# Fitting a minibinder to a Desulfobacteraceae cytoplasmic protein

The surface this binder covers combines methionine-rich helices with loops that offer acidic side chains, small hydrophobic patches and exposed backbone. It belongs to a cytoplasmic protein from Desulfobacteraceae, possibly one domain of a larger chain.

Target sequence: MQRTKTITIGERDITIKELSVAQIRDMMDEMEKEKITTIDLLFPDSLPPVAIAGSTGISVKKLEEDFSPSELKQVIDGVENLNPFFANMMSRMAKIGEAVLKEKASTPPAVN

Starting binder: SNVERLRRFPGYIERRKLVAIIVKGKRKIRREGSGEAWEALLREFRDYLRSLSNPSLDLAEEALREILDAGVISEDEFRRLMRAARRALR

Folding the sequences together gives this model.
């Protein structure tokens, strides 16, 4: 069962949902084709915009059009708080490359 | 395997990380001036590319073109970052 939380920003109520495992899987399968958006430029360390949109039911375009950066930060924080396992997984995936290269750093790179 | 599935979007995650390095580096350049802060950005950019298990010039170029098209970097900065990428992946 998906948890929900409603936050109020200005005069709007926004319902944030915990993403299902199936939604997370489907997002991960389709993310390779995503382009970098203005939301990525503003919040490069947060959950990707497609996840914010999926959790709020608000399209990426509407997220960009309808919120100031400070308001959007509140939405993103709410989504991350309701989806901590997905946020942790995305963070761990970014670190997998680092851990592998720390392993490789003990082996000198080959010279052409 | 699960590792292969986790890597189904390595390009997107890696592109987001490159973008983060450059955006944060340019914020620092605006605060502190361009000289030493630019060299620190290049160093972090190269170090990240060297940290990847399967680094690719194509991945780096795609990320750089996205932020060039978005106006985050100039044509000159794009060329400098591409040179740094080629050197890092040599």
């Amino acid at each position: 069962m998906q948890r929900t939380k409603t936050i109020t920003i200005g005069e709007r109520d926004i319902t944030i949902k915990e993403l299902s495992v199936a939604q997370i899987r489907d997002m991960m399968d389709e993310m390779e084709k995503e382009k970098i958006t203005t939301i990525d430029l503003l919040f490069p360390d947060s959950l990707p915009p497609v996840a914010i949109a999926g959790s709020t039911g608000i399209s990426v375009k509407k997220l960009e059009e309808d919120f100031s950066p400070s308001e959007l930060k509140q939405v993103i924080d709410g989504v991350e708080n309701l989806n901590p396992f997905f946020a942790n997984m995305m963070s761990r995936m970014a670190k997998i490359g680092e851990a592998v290269l720390k392993e490789k750093a003990s082996t000198p790179p080959a010279v052409n | 395997s699960n590792v292969e599935r986790l890597r189904r979007f390595p390009g997107y995650i890696e592109r987001r990380k490159l973008v983060a390095i450059i955006v944060k580096g340019k914020r620092k350049i605006r605060r502190e001036g361009s000289g030493e802060a630019w060299e620190a950005l290049l160093r972090e950019f190269r170090d990240y590319l060297r940290s990847l298990s399967n680094p690719s010039l194509d991945l780096a170029e795609e990320a750089l073109r996205e932020i060039l098209d978005a106006g985050v970097i100039s044509e000159d900065e794009f060329r400098r970052l591409m040179r740094a990428a080629r050197r890092a992946l040599r």

All structures and outcomes here are computed, so each verdict reflects a predicted interface and no measured affinity.

The 90-residue binder makes most of its starting contacts through helix 1. Its Phe9 and Ile13 lie against target methionines, while its Arg16 and Lys24 form salt bridges with target Asp40 and Asp45. Each round mutates the best design so far, called the reference, and is compared with it.

## Round 1: I13Y, A20R, R79D

What happens with larger side chains in helix 1 and a charge reversal in helix 4?

Prediction: The variant is expected to bind far worse, with no reliable pose. In the reference, binder Ile13 touches target Met90, Met93 and Ala94, binder Ala20 sits against target Pro44, and binder Arg79 has no steady contact. Arginine may crowd the proline, but the mutations cannot be judged separately.

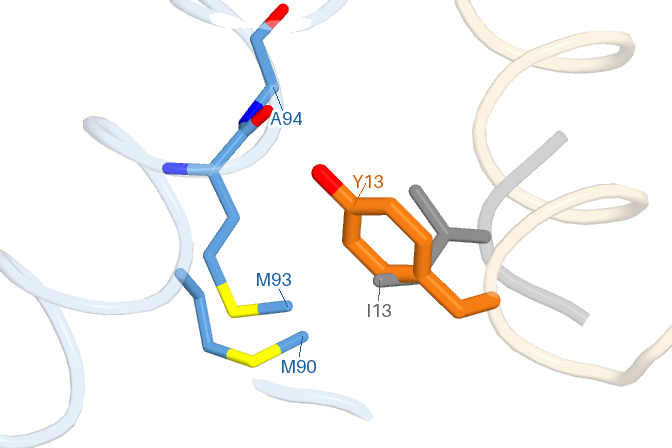
I13Y near target Met90, Met93 and Ala94, with the old side chain gray, the new one orange and target residues blue. Each close-up shows one of several predicted models, with close polar atoms joined by dashes; a bond that most other predictions lack is treated as absent in the text.

## Round 2: R27Y

Can tyrosine stand in for this helix 1 arginine?

Prediction: Affinity is expected to fall sharply, and the binder cannot be placed with confidence. Binder Arg27 hydrogen-bonds to the backbone of target Leu41. Tyrosine probably cannot reproduce the reach and geometry of that flexible, charged donor.

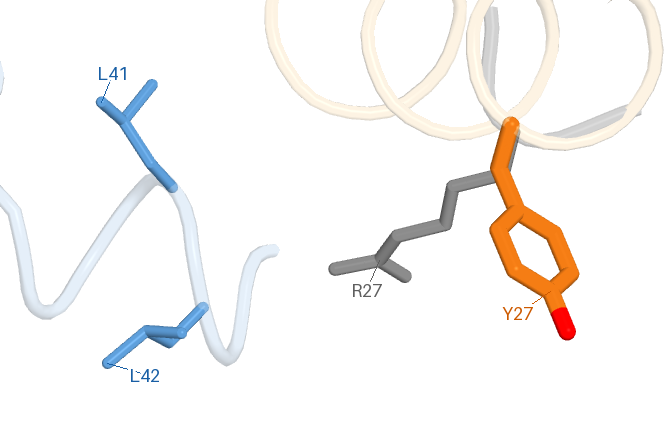
R27Y near target Leu41 and Leu42, with the variant laid onto the earlier pose.

## Round 3: P10L, A84V

What do leucine in helix 1 and valine in helix 4 bring?

Prediction: This design is predicted to bind better and becomes the reference. Binder Leu10 reaches target Met93, where proline made no lasting contact, and binder Phe9 picks up target Met89. Removing proline may also steady the helix. Neither Ala84 nor Val84 engages the target, making P10L the likelier contributor, though it is not tested alone.

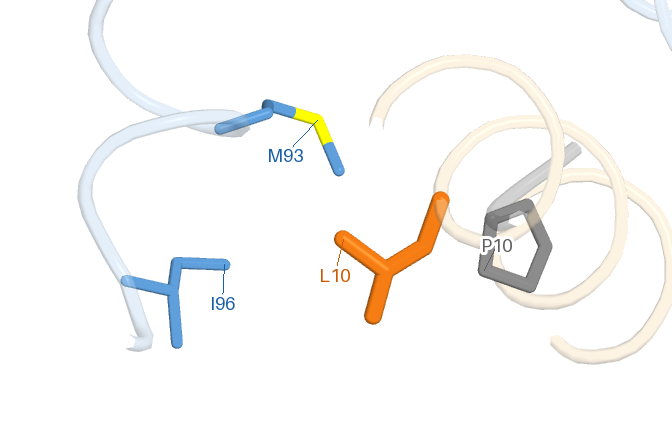
P10L beside target Met93 and Ile96.

## Round 4: L10Y, I13Q, K17I

How does helix 1 respond to reshuffled polar and hydrophobic side chains?

Prediction: Predicted affinity falls. Binder Tyr10 still meets target Met93, but Gln13 keeps only target Met90 from isoleucine's patch. Binder Ile17 touches target Ala94 at the expense of lysine's salt bridge to target Glu98. Reduced packing and the missing charge pair could both matter.

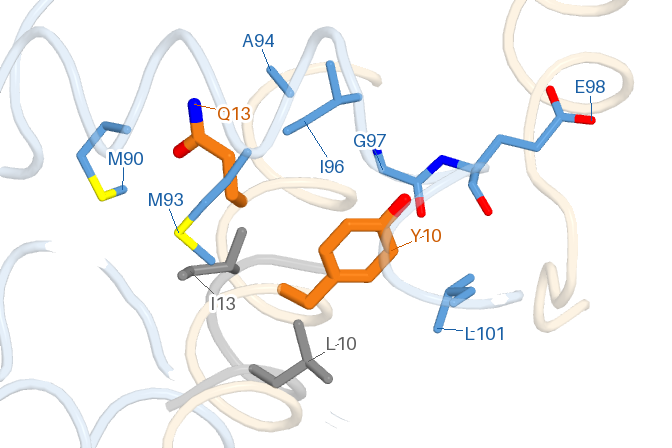
I13Q and L10Y with target residues including Met90, Met93 and Ala94.

## Round 5: R8E, V19L, Y48W

What follows from a charge reversal and two bulkier side chains?

Prediction: The result is a much poorer predicted binder. Binder Arg8 pairs with target Asp29, whereas Glu8 loses that bridge and sits against target Glu32, where repulsion is plausible. Binder Leu19 retains target Ile36, and Trp48 in helix 2 loses tyrosine's faint contacts. The pose shifts, taking binder Leu10 and Ile13 off target Met93.

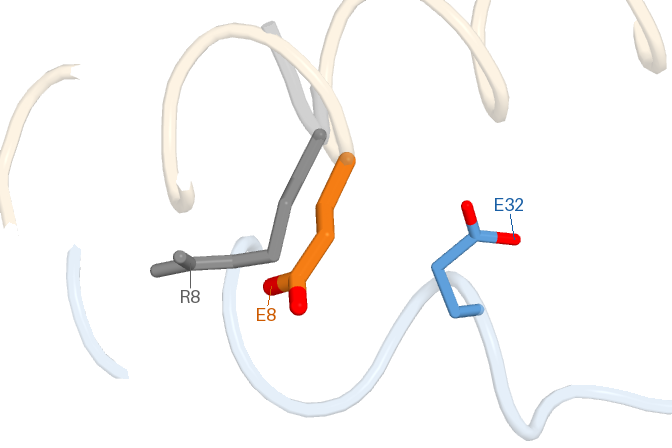
R8E beside target Glu32, with the old binder laid onto the new pose.

## Round 6: I13Y

What does tyrosine at binder position 13 do alone?

Prediction: It is expected to enhance affinity, and this design is the new reference. Tyr13 keeps target Met90 and Ala94 while trading Met93 for Ser91. The pose shifts, bringing binder Phe9 and Leu10 onto target Ala94 and binder Arg7 onto target Leu101. The broad ring appears to seat the helix more favorably, suggesting that round 1's result came from its other mutations or the different context.

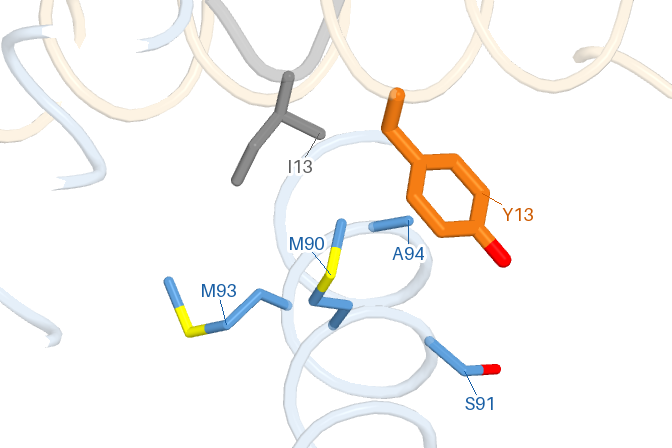
I13Y among target Met90, Ser91, Met93 and Ala94.

## Round 7: W38L, E44A, P55E

How much do these positions in helices 2 and 3 matter?

Prediction: The variant is predicted to bind worse. None of the three touches the target steadily, before or after, although binder Arg8 loses its bridge to target Asp29. Direct contacts at the mutated sites do not explain the drop; removing tryptophan might disturb the binder's own packing.

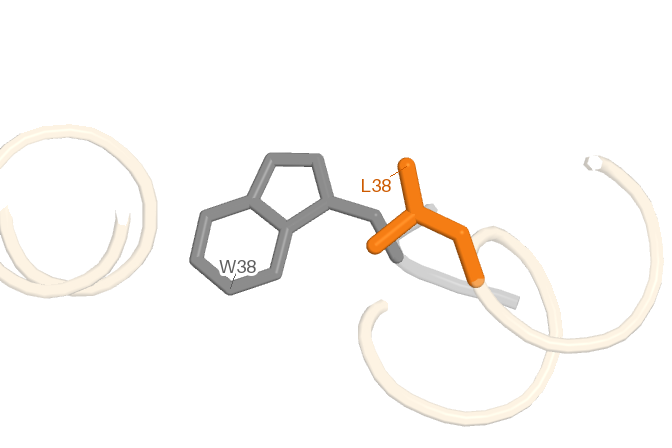
W38L, with no target residue close enough to draw.

## Round 8: Y13M, S53D

What about methionine in helix 1 and aspartate in a binder loop?

Prediction: Predicted affinity drops steeply. Binder Met13 holds target Met90 and Ala94 but loses Ser91, and binder Phe9 leaves target Ala94. Binder Ser53 only grazes target Glu98 and Lys102, while Asp53 rests against Lys102. Losing the ring, or adding negative charge near Glu98, could be responsible.

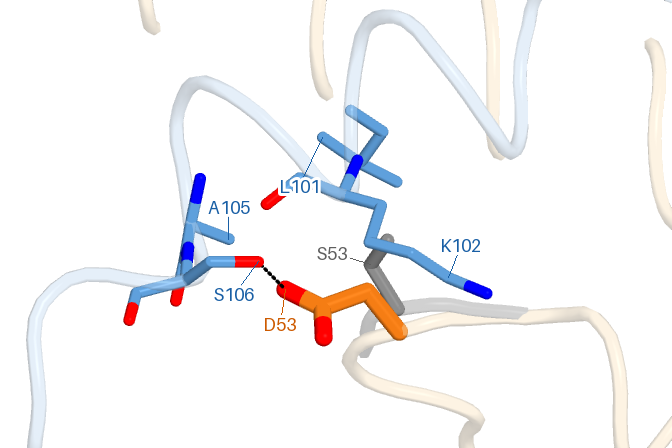
S53D near target Leu101, Lys102 and Ala105, with the old binder laid onto the new pose.

## Round 9: R87E

Does reversing this charge in helix 4 register?

Prediction: Expected affinity is about the same, so the reference stays. Neither arginine nor glutamate here makes a steady target contact.

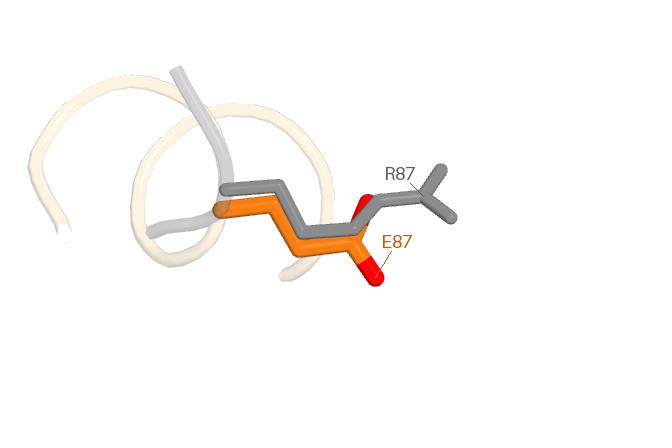
R87E, with no target residue within drawing range.

## Round 10: R15Y, I67V

How do tyrosine in helix 1 and valine in helix 3 fare?

Prediction: Together they are expected to reduce affinity. Binder Arg15 hydrogen-bonds to the backbone of target Glu34, whereas Tyr15 leans on target Lys33 instead. Binder position 67 just brushes target Ile36 either way, so the lost hydrogen bond is the likelier cause.

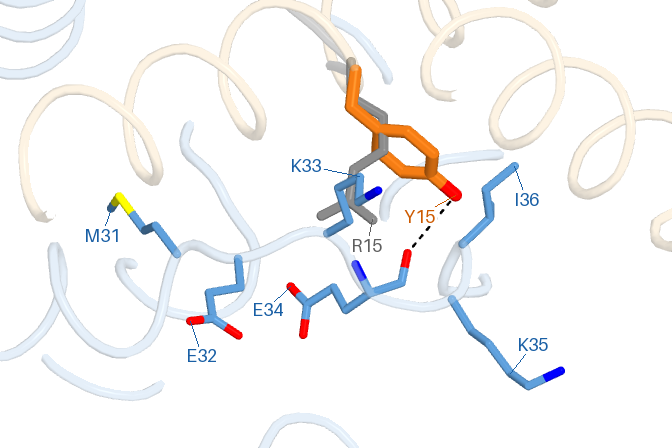
R15Y beside the target stretch from Met31 to Ile36.

## Round 11: M82I

What does a branched side chain do here in helix 4?

Prediction: Predicted binding holds roughly level, and the mutation is not kept. Binder position 82 has no steady target contact with either residue.

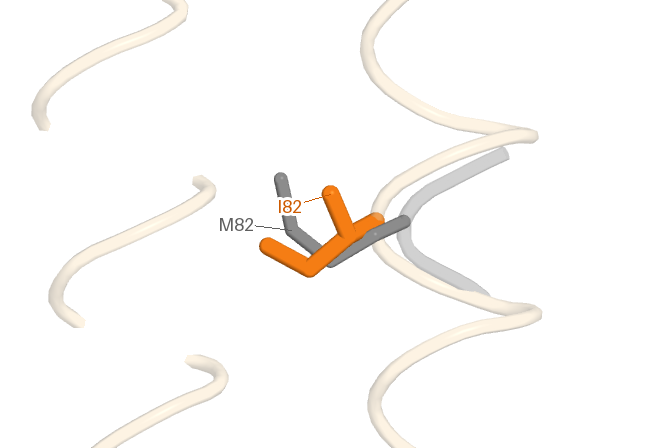
M82I, with no target residue near enough to show.

## Round 12: L6K, N54A, E66D

What comes of a new lysine and two shorter side chains?

Prediction: This is a far poorer predicted binder, lacking a dependable pose. In the reference, binder Leu6 lies on target Ile96, Gly97 and Val100, an unlikely home for a charge. In helix 3, binder Asn54 and Glu66 touch target Leu101 and Ile36 respectively, so shortening them may contribute too.

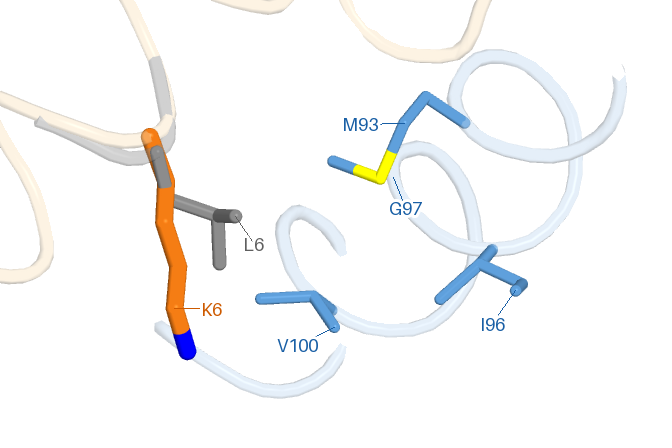
L6K near target Met93, Ile96, Gly97 and Val100.

## Round 13: R80M

Does removing a positive charge from helix 4 matter?

Prediction: Expected affinity hardly moves, and the reference stands. Neither Arg80 nor Met80 in the binder engages the target.

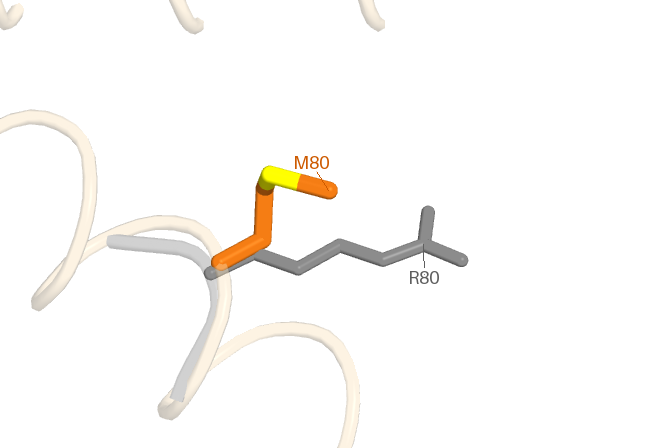
R80M, with no target residue close enough to appear.

## Round 14: L52M

How does methionine compare with leucine in this binder loop?

Prediction: The two are predicted to bind about equally, so leucine stays. Its glancing contact with target Glu98 disappears with methionine, apparently at little cost.

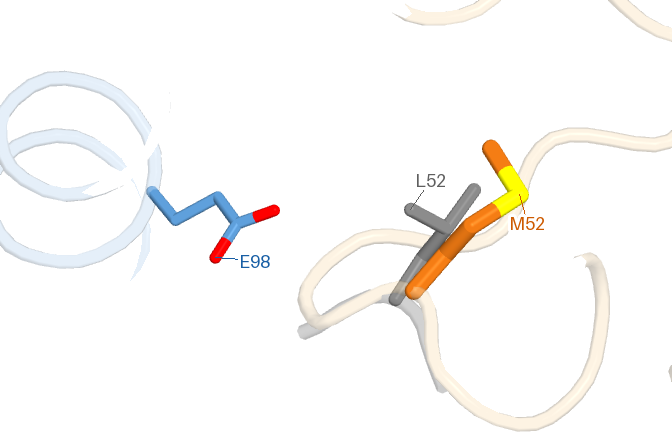
L52M near target Glu98.

## Round 15: E14I, A40E, P55E

What if helix 1 loses a glutamate while helices 2 and 3 each gain one?

Prediction: Predicted affinity rises, making this the reference. Binder Glu14 lies close to the like-charged target Glu98; Ile14 removes that charge without adding a steady contact. Binder Ser53 and Ser56 now hydrogen-bond to Glu98. Unlike proline, binder Glu55 packs against target Leu101, Lys102 and Ala105, while binder position 40 stays out of contact.

Glu55 made no steady contact in round 7, so its role seems to depend on context. Relieving repulsion at target Glu98 may let this region settle, though no mutation is isolated.

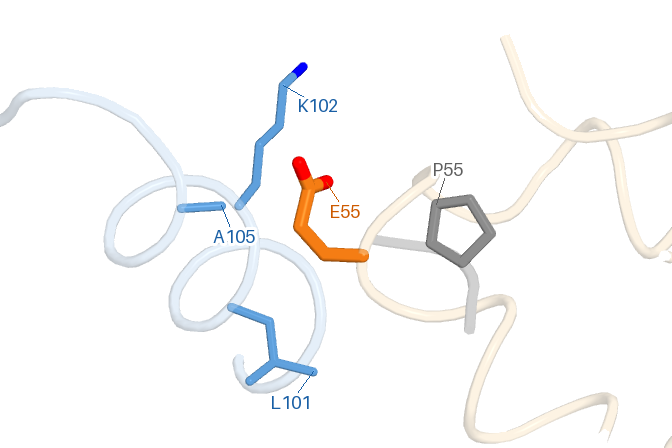
P55E beside target Leu101, Lys102 and Ala105, with the old binder laid onto the new pose.

## Round 16: L59M

What does a more flexible side chain do in helix 3?

Prediction: Predicted affinity is essentially unchanged, and the reference remains. Binder Met59 meets target Leu101 more fully than leucine does, but binder Arg7 loses that same partner, perhaps cancelling the gain.

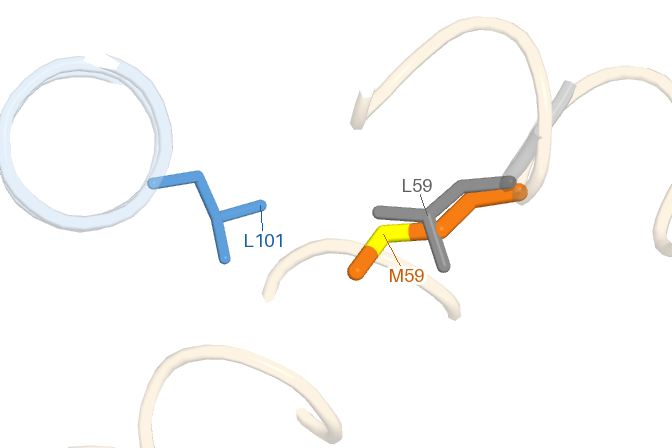
L59M beside target Leu101.

## Round 17: Y13M, E55P

How does methionine at binder position 13 combine with proline at 55?

Prediction: The pair is expected to reduce affinity greatly. Binder Met13 retains only target Met90, and Pro55 gives up glutamate's contacts with target Leu101, Lys102 and Ala105. Binder Phe9 again leaves target Ala94. Both Met13 variants fare badly, which suggests the ring matters, although each carries another mutation.

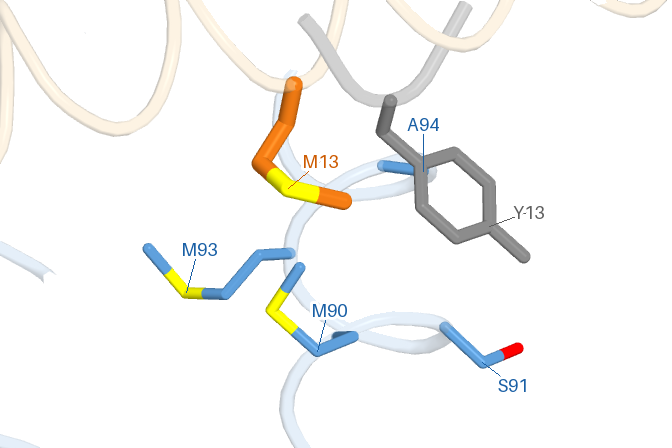
Y13M among target Met90, Ser91, Met93 and Ala94.

## The resulting design

The best design comes from round 15 and carries P10L, I13Y, E14I, A40E, P55E and A84V. It is predicted to bind far better than the start, with a confidently modelled interface.

Final binder: SNVERLRRFLGYYIRRKLVAIIVKGKRKIRREGSGEAWEELLREFRDYLRSLSNESLDLAEEALREILDAGVISEDEFRRLMRVARRALR

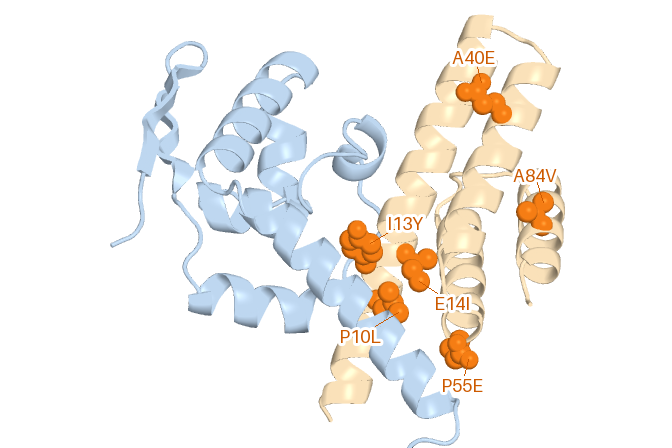
The whole final complex, with the target pale blue, the binder pale orange and side chains that differ from the start as orange spheres.

## What this target wants

The predictions favor a hydrophobic face on binder helix 1: Leu6 against target Ile96 and Val100, Phe9 among the methionines, Leu10 over target Ala94, and Tyr13 spanning target Met90, Ser91 and Ala94. Tyrosine is the only gain shown by a single mutation.

Along the target's loops, they favor long, positively charged side chains. Binder Arg15, Arg16 and Arg27 hydrogen-bond to backbone, while Arg16 and Lys24 pair with target Asp40 and Asp45. Around target Glu98, the favored arrangement has an uncharged binder position 14, serines at 53 and 56, and Glu55 packed nearby.

The clearest thing to avoid is tyrosine in place of binder Arg27. Combined mutations also caution against charge at binder positions 6 and 20, acids at 8 and 53, tyrosine at 15, and methionine or glutamine at 13. Single changes in helix 4 offer little predicted benefit.